# Mutating a minibinder against a helix-turn-helix transcriptional regulator

The target was a helix-turn-helix transcriptional regulator from Alphaproteobacteria, possibly a single domain of the full protein. Its binding site combined a helical surface, where small hydrophobic side chains lay among charged ones, with stretches near both ends of the chain.

Target sequence: MVAPVSGLCDIKNINTGLNMSILKISIRQVKAARALLAWSQEDMARESGVSLPTIRRLEAQDGDIGGRPETGEKIRVTLEAAGVEFIPENGGGAGVRLKKSAVT

Starting design, a helical minibinder of 93 residues: SEAERLLEKVMRIYEEALKRAKDKREFYKEVYEKVLKLVPEKYRAAMRVVIRLHERGKAEQARNGFVKVMSRVLNMSEEQIEEMVRYYERRLQ

A model of the two together, with the target as the first chain:
Amino acid sequence: MVAPVSGLCDIKNINTGLNMSILKISIRQVKAARALLAWSQEDMARESGVSLPTIRRLEAQDGDIGGRPETGEKIRVTLEAAGVEFIPENGGGAGVRLKKSAVT
Amino acid sequence: SEAERLLEKVMRIYEEALKRAKDKREFYKEVYEKVLKLVPEKYRAAMRVVIRLHERGKAEQARNGFVKVMSRVLNMSEEQIEEMVRYYERRLQ
Repeated sequence: MVAPVSGLCDIKNINTGLNMSILKISIRQVKAARALLAWSQEDMARESGVSLPTIRRLEAQDGDIGGRPETGEKIRVTLEAAGVEFIPENGGGAGVRLKKSAVT
Repeated sequence: SEAERLLEKVMRIYEEALKRAKDKREFYKEVYEKVLKLVPEKYRAAMRVVIRLHERGKAEQARNGFVKVMSRVLNMSEEQIEEMVRYYERRLQ
């Protein structure tokens, strides 16, 4: 594969498939992330811009985040901006942690 | 490309903030608030988190969050975004 050029478009195009697989986070990871931040569901709705009914519906489910991919991305990026790191399965189970500088 | 256009706009935001900022806190405030208006809708909530952290005096956490958000917005590695941020930080002093 040709190395990415200095432009941003090539990296974005190459990573489209990887972004789809990386965005596969579980409802349990989302609940754990919210707990680490000490956020209520209302807080998460406010912080992510996702409606509270949608947050409640998603967290009532099991498995991976369903629904529109855009909704999952909003939640993930918001949690990451607040300092959450999502840990992929890699010898251990999937998990979450706060970056050492992330204090609410 | 859209990503290149966004990067150029982000760099212009930094350049203008360097001209106007009276201190580091105001510099980052201007950058974050203008970037908020620039990013796609799905990243705006995350930028508001960054701004809120900055407003609470959590400058390092805000910076780290900004790097994460911009990595996704611009489809660049966090290291590339970090280098851009450090470039403007050195010019700020």

All structures and binding outcomes here were computed, and none was measured in an experiment. Each mutant was made from the current lead, meaning the best design up to that point, and compared with it. Residues belong to the binder unless identified as the target's.

## E4H and L74F

E4, in helix 1, grazed target G7 and L8, while L74, in helix 4, had no steady contact with the target. After E4H and L74F, the binder was predicted to hold on more tightly than the starting design did.

H4 made no lasting contact, F74 brushed target I14, and E78 gained a salt bridge with target K99. The larger ring may have helped seat the target's N-terminal loop, but neither mutation was tested alone. Both were carried forward.

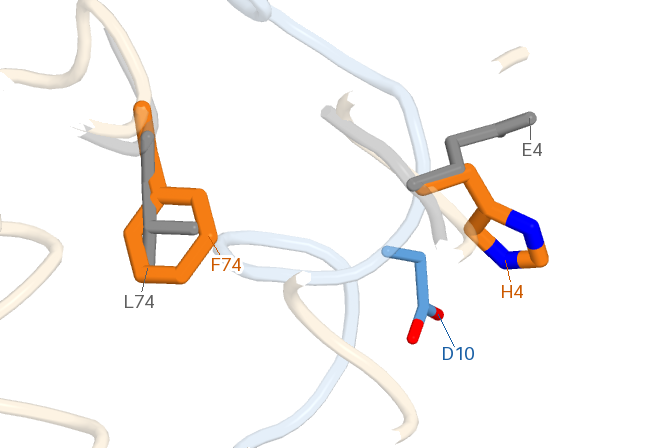
E4H and L74F with target D10, the old binder laid onto the new pose, showing old side chains in gray, new ones in orange and the target in blue. In every panel, a dashed line is a polar contact in that particular model; the text goes by what most predictions agree on, which may be fewer bonds.

## R52Q

R52, in helix 3, formed a salt bridge with target E47. With R52Q, the binder was expected to bind far less strongly than the current lead.

The mutant could not be placed on the target with confidence. Glutamine can form hydrogen bonds but is shorter and uncharged, so losing the ion pair was the likely cause. R52 stayed.

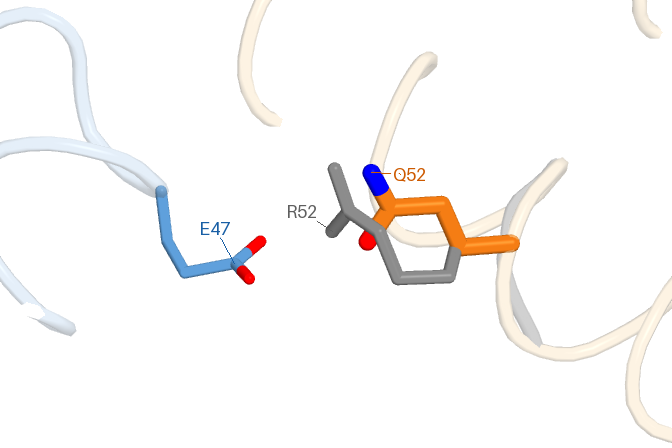
R52Q beside target E47, with the mutant laid onto the earlier design's pose.

## E15D

E15 sat in helix 1 without any steady contact with the target. E15D left the design about as good a binder in the prediction.

D15 did not engage the target either. Shortening a side chain outside the interface while keeping its charge probably altered little that mattered, and the mutation was not kept.

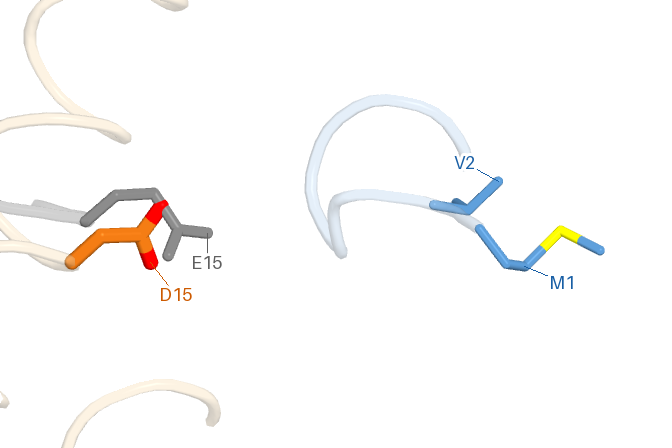
E15D, shown with target M1 and V2.

## R52H

R52H put an imidazole ring in place of the helix 3 arginine that paired with target E47. The computed verdict was greatly reduced binding.

No reliable binding pose emerged. Histidine is mostly uncharged at neutral pH and lacks arginine's reach, so, like glutamine, it probably could not replace the salt bridge. The current lead stood.

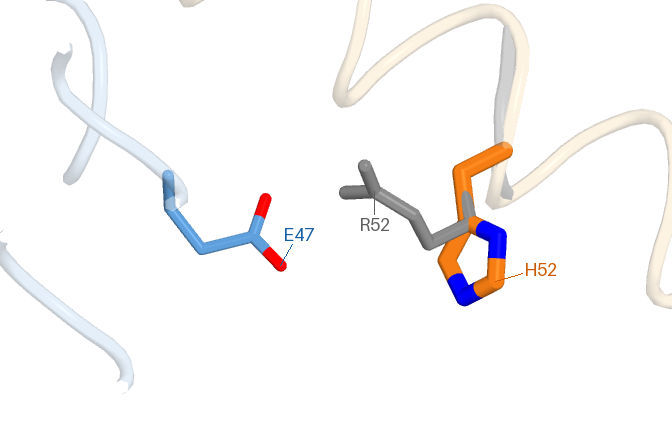
R52H and target E47, with the mutant superimposed on the earlier design's pose.

## Y43E

Y43, in helix 3, hydrogen-bonded to target E73 and lay against both that residue and target V77. Predicted binding after Y43E was sharply reduced.

The modelled complex had no dependable arrangement. Glutamate removed the ring that covered the valine and would have brought a negative charge next to target E73, either of which could have hurt. Y43 was retained.

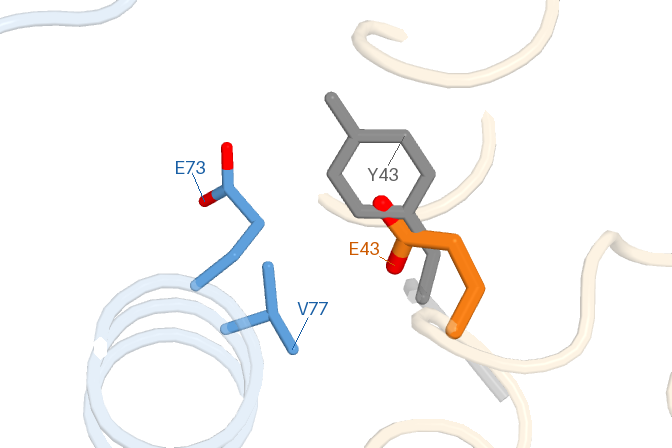
Y43E, shown with target E73 and V77.

## K42D

K42, in helix 3, rested against target E70 and K74. After K42D, the modelled binder held on more loosely than the current lead did.

D42 still touched target K74 but no longer E70, while R72 gained a salt bridge with target E73. Aspartate offers little of lysine's hydrocarbon stem for packing, and nearby target glutamates may have repelled it. The mutation was dropped.

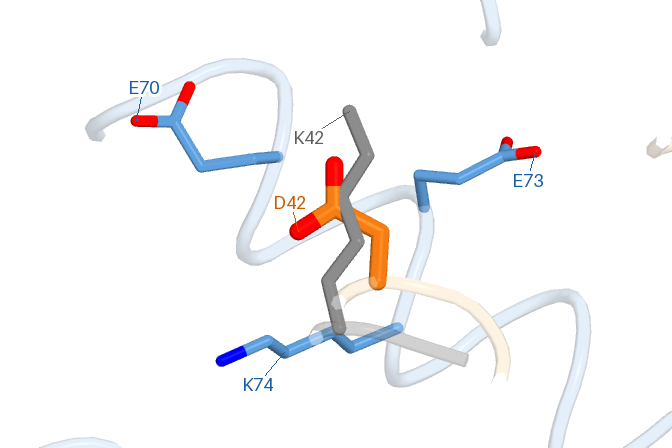
K42D among target E70, E73 and K74.

## V49F and Y87F

V49, in helix 3, nestled against target E47, A81 and A82, and Y87, in helix 5, lay on target A3 and P4. With V49F and Y87F together, the binder was predicted to bind much less strongly.

Its position on the target became uncertain. Phenylalanine may have fitted poorly in the space that valine occupied, but the loss of the Y87 hydroxyl could also have contributed. Neither mutation was kept.

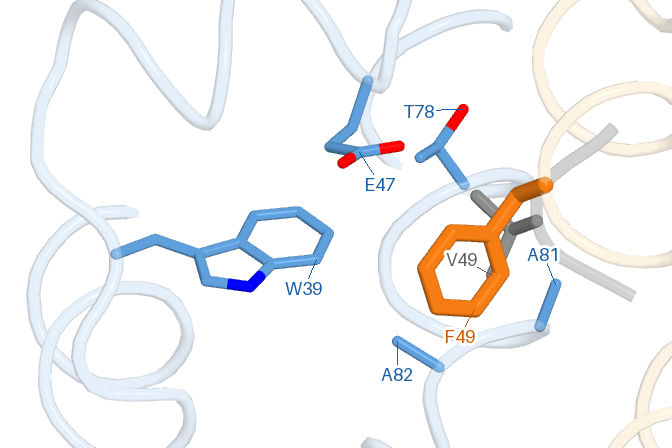
V49F, shown with target W39, E47, T78, A81 and A82.

## Q80P

Q80, early in helix 5, made a hydrogen bond to the backbone of target L8. Q80P left the design a stronger predicted binder.

P80 gave up that bond and only skimmed target G7 and L8, but M84 now packed against target L8. Proline is often tolerated near the start of a helix, and its rigidity may have positioned helix 5 for this hydrophobic contact. Q80P joined the current lead.

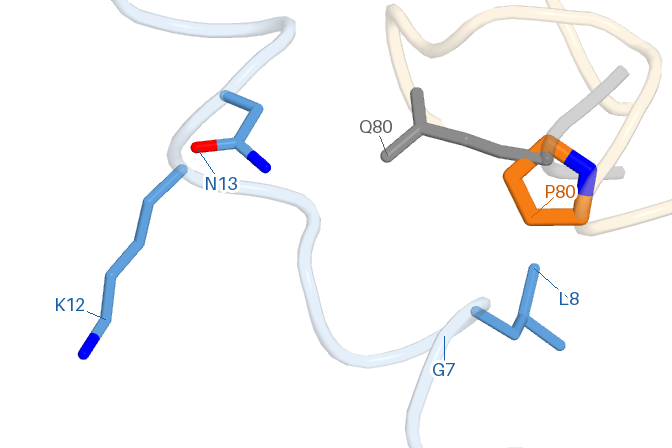
Q80P, shown with target G7, L8, K12 and N13.

## R52N

R52N replaced the helix 3 partner of target E47 with a short, neutral amide. The predicted verdict was much weaker binding.

N52 had no steady contact, and the binder shifted. A45 moved against target K74, and V49 against target V77 and T78. Meanwhile, E41 and K42 lost their contacts with target K74, and Y43 lost its hydrogen bond to target E73. This suggested that the arginine's salt bridge helped hold all of helix 3 in register. R52 stayed.

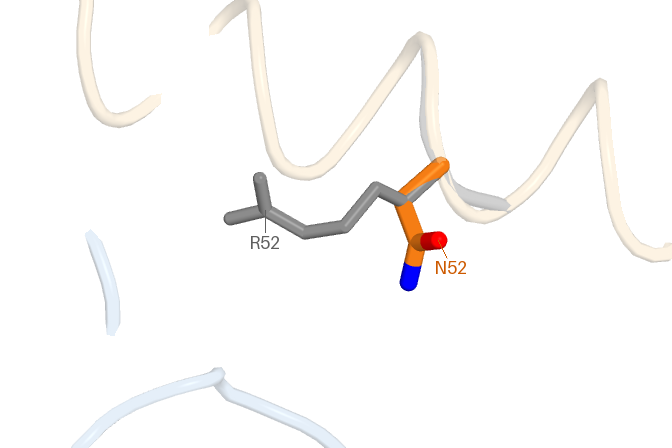
R52N, with the old binder laid onto the new pose and no target residue near enough to draw.

## K42E

K42E reversed the charge of the helix 3 lysine lying against target E70 and K74. Computed binding after this mutation was reduced.

E42 kept only a glancing contact with target K74. A like-charge approach between E41 and target E70 disappeared, evidently without making up the difference. As with aspartate, an acid probably packed poorly beside the target's glutamates. The mutant was set aside.

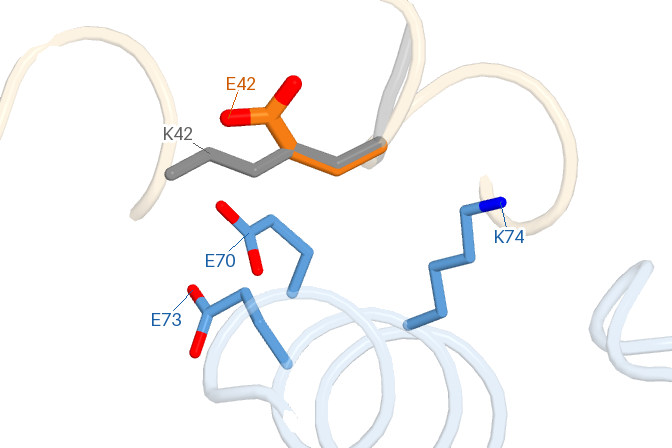
K42E beside target E70, E73 and K74.

## V49Y and I81Y

V49, in helix 3, touched target E47, A81 and A82, while I81, in helix 5, just reached target L8. After V49Y and I81Y, the binder was expected to hold on more loosely than the current lead did.

Y49 kept valine's partners and added target W39, and Y81 grazed target I11. A ring could therefore be accommodated at position 49, perhaps with some strain, but the contacts did not explain the decline or show which mutation caused it. Both were discarded.

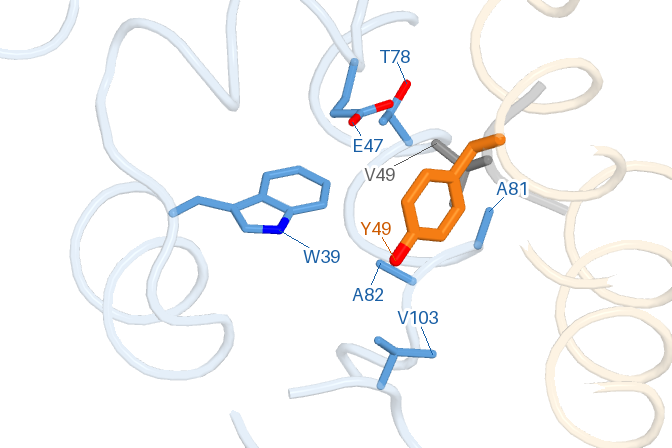
V49Y, shown with target W39, E47, T78, A81, A82 and V103.

## M76L

M76, in the loop between helices 4 and 5, leaned on target I11 and I14. With M76L, the binder was predicted to bind about as strongly as before.

L76 touched target N13 and I14. One medium-sized hydrophobic side chain seemed to serve about as well as the other against this target loop, and M76 was kept.

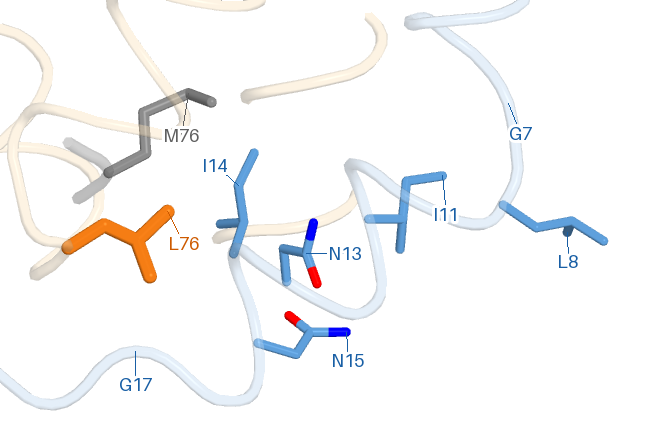
M76L with nearby target residues, including I11, N13 and I14.

## K68Y

K68, in helix 4, lay against target E80. K68Y left the design a weaker binder in the prediction.

Y68 contacted target V77 as well as E80, H4 reached target C9, and R72 formed a salt bridge with target E73 while moving away from target R76. However, Y43 lost both its hydrogen bond and its packing with target E73. Disturbing that contact, and removing a positive charge near target E80, may have outweighed the gains. K68 remained.

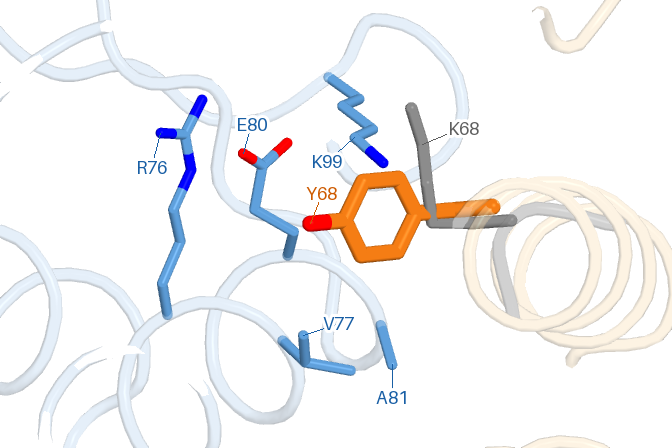
K68Y, shown with target R76, V77, E80, A81 and K99.

## E60I

E60, in helix 4, touched target A102 near the C-terminus. The computed verdict on E60I was essentially unchanged binding.

I60 kept that contact and also reached target T104. Chain ends are often mobile and exposed, which may be why extra packing there brought no clear benefit. The mutation was not carried forward.

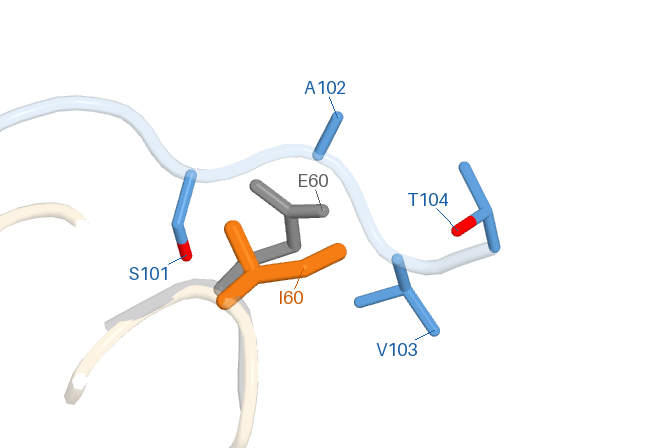
E60I beside target S101, A102, V103 and T104.

## V49A

V49A trimmed the helix 3 valine that sat against target E47, A81 and A82. Predicted binding after this mutation fell steeply.

No trustworthy pose was found. The target's two alanines offer only short side chains, so the binder probably had to supply the bulk that closed the gap. As a single mutation, V49A showed that this position mattered in its own right. Valine stayed.

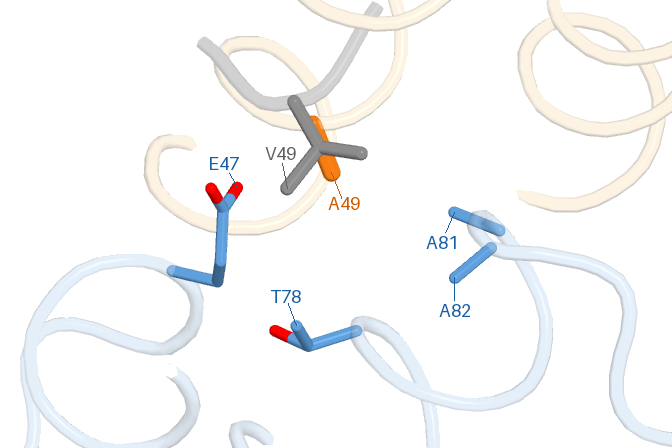
V49A, shown with target E47, T78, A81 and A82.

## K42L

K42L placed a branched, uncharged side chain in helix 3 where lysine had met target E70 and K74. Afterwards, the modelled binder held on more tightly than the current lead did.

L42 kept both contacts and added target E73. Elsewhere, L6 packed against target I14, the backbones of R72 and V73 hydrogen-bonded with target N15, and E41 no longer sat close to the like-charged target E70. Taken with the two acidic mutants, this suggested that position 42 mainly packed against the hydrocarbon stems of its charged neighbours and needed no charge of its own. K42L was carried forward.

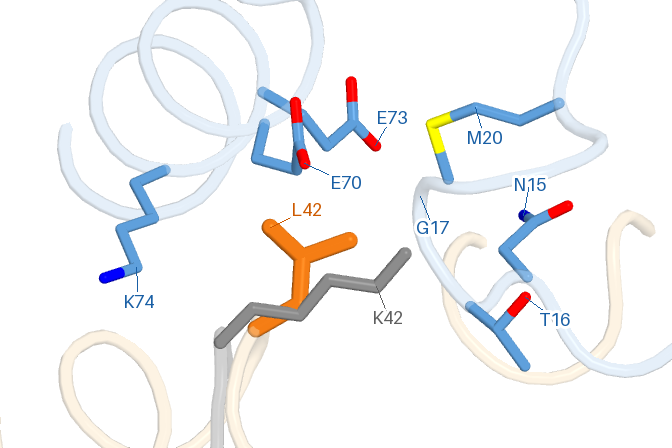
K42L with surrounding target residues, including N15, M20, E70, E73 and K74.

## A45L

A45, in helix 3, sat against target S48. With A45L, the binder was expected to bind far less strongly.

L45 made only light contact with target E47, S48 and G49, and the pose changed. L6 lost target I14, L7 lost target I11, and the R72 backbone lost its bond to target N15. Leucine was probably too large for this close approach and levered the binder away from the target's N-terminal loop. A45 was retained.

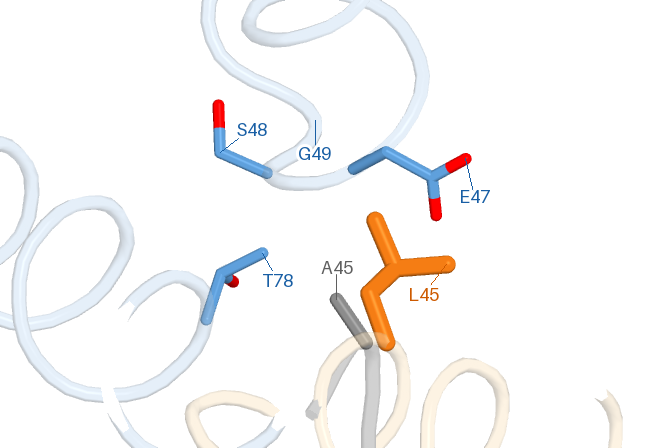
A45L beside target E47, S48, G49 and T78.

## Y43M and N75D

Y43, in helix 3, now touched target N15, E73 and V77 and hydrogen-bonded to the glutamate, while N75, in the loop after helix 4, brushed target N13 and N15. Y43M and N75D left the design a much weaker predicted binder.

M43 kept only target V77, and D75 grazed target K12 and N15. The binder shifted, bringing M11 onto target L8 and Y87 onto target V5, but parting L6 from target I14, Q61 from target S101 and R72 from target N15. Losing tyrosine's ring and hydroxyl was a plausible cause, consistent with Y43E, although N75D could not be ruled out. Neither was kept.

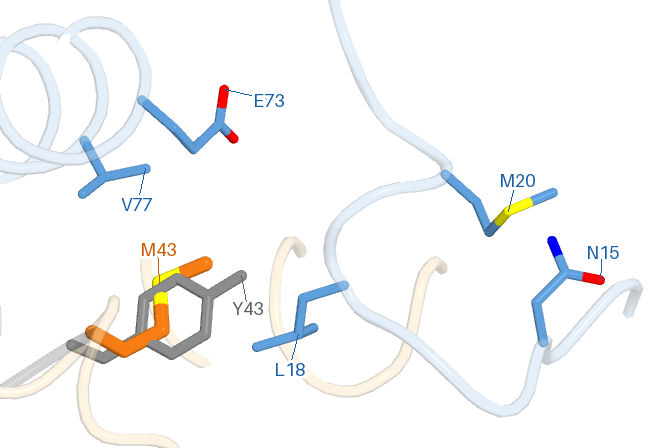
Y43M, shown with target N15, L18, M20, E73 and V77.

## V49H

V49H introduced a polar ring where the helix 3 valine met target E47, A81 and A82. The computed verdict was severely reduced binding.

The mutant had no well-defined position on the target. Histidine's flat shape and polarity probably matched this small patch less well than a compact, branched hydrocarbon did. The current lead was unchanged.

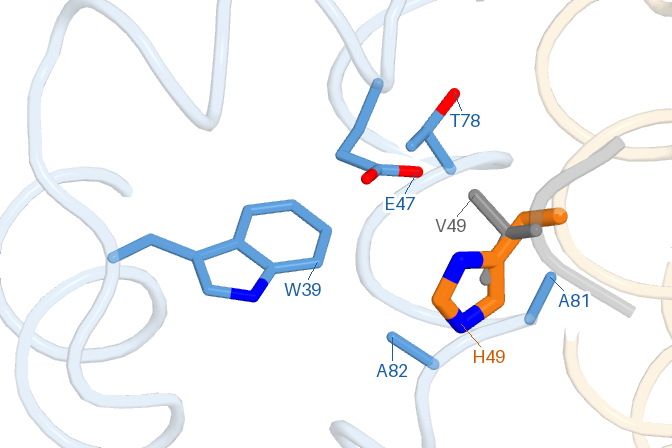
V49H, shown with target W39, E47, T78, A81 and A82.

## The resulting design

The best design carried E4H, K42L, L74F and Q80P. It was predicted to bind far better than the starting design, with a confidently modelled interface.

Final sequence: SEAHRLLEKVMRIYEEALKRAKDKREFYKEVYEKVLKLVPELYRAAMRVVIRLHERGKAEQARNGFVKVMSRVFNMSEEPIEEMVRYYERRLQ

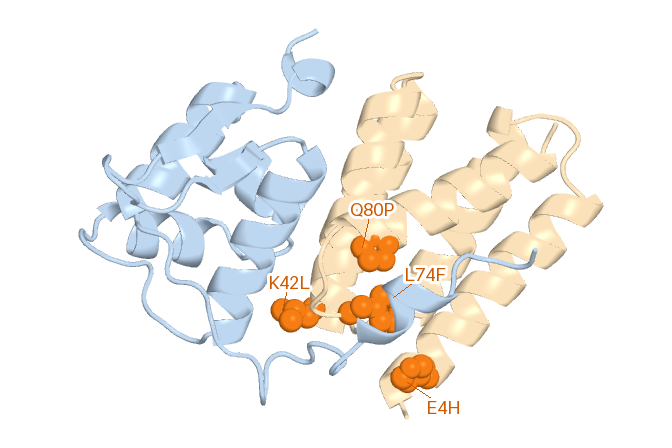
The whole final complex, with the target in pale blue, the binder in pale orange and the side chains changed by E4H, K42L, L74F and Q80P as orange spheres.

## What the predictions favored against this target

Helix 3 carried the most sensitive positions. The predictions favored a long, positive side chain at 52 to pair with target E47, and tyrosine at 43 to cover target V77 while hydrogen-bonding to target E73. They preferred compact valine at 49 against target A81 and A82, and small alanine at 45 against target S48. At 42, hydrophobic leucine did best despite the charged surroundings.

Around this core, lysine was preferred to tyrosine at 68, near target E80, which also formed a salt bridge with R72. In the best design, the target's N-terminal stretch was held by largely nonpolar packing from L6, L7, F74, M76, P80 and Y87, and by backbone hydrogen bonds to target N15. The mutations tried at 15, 60 and 76 made little difference.

The predictions argued against shorter, neutral replacements for R52, acids at 42 or 43, and added bulk at 45. At 49 they disfavored alanine and histidine, and possibly the larger aromatics, which were tried only alongside other mutations. New contacts elsewhere did not compensate when those of Y43 or R52 were lost.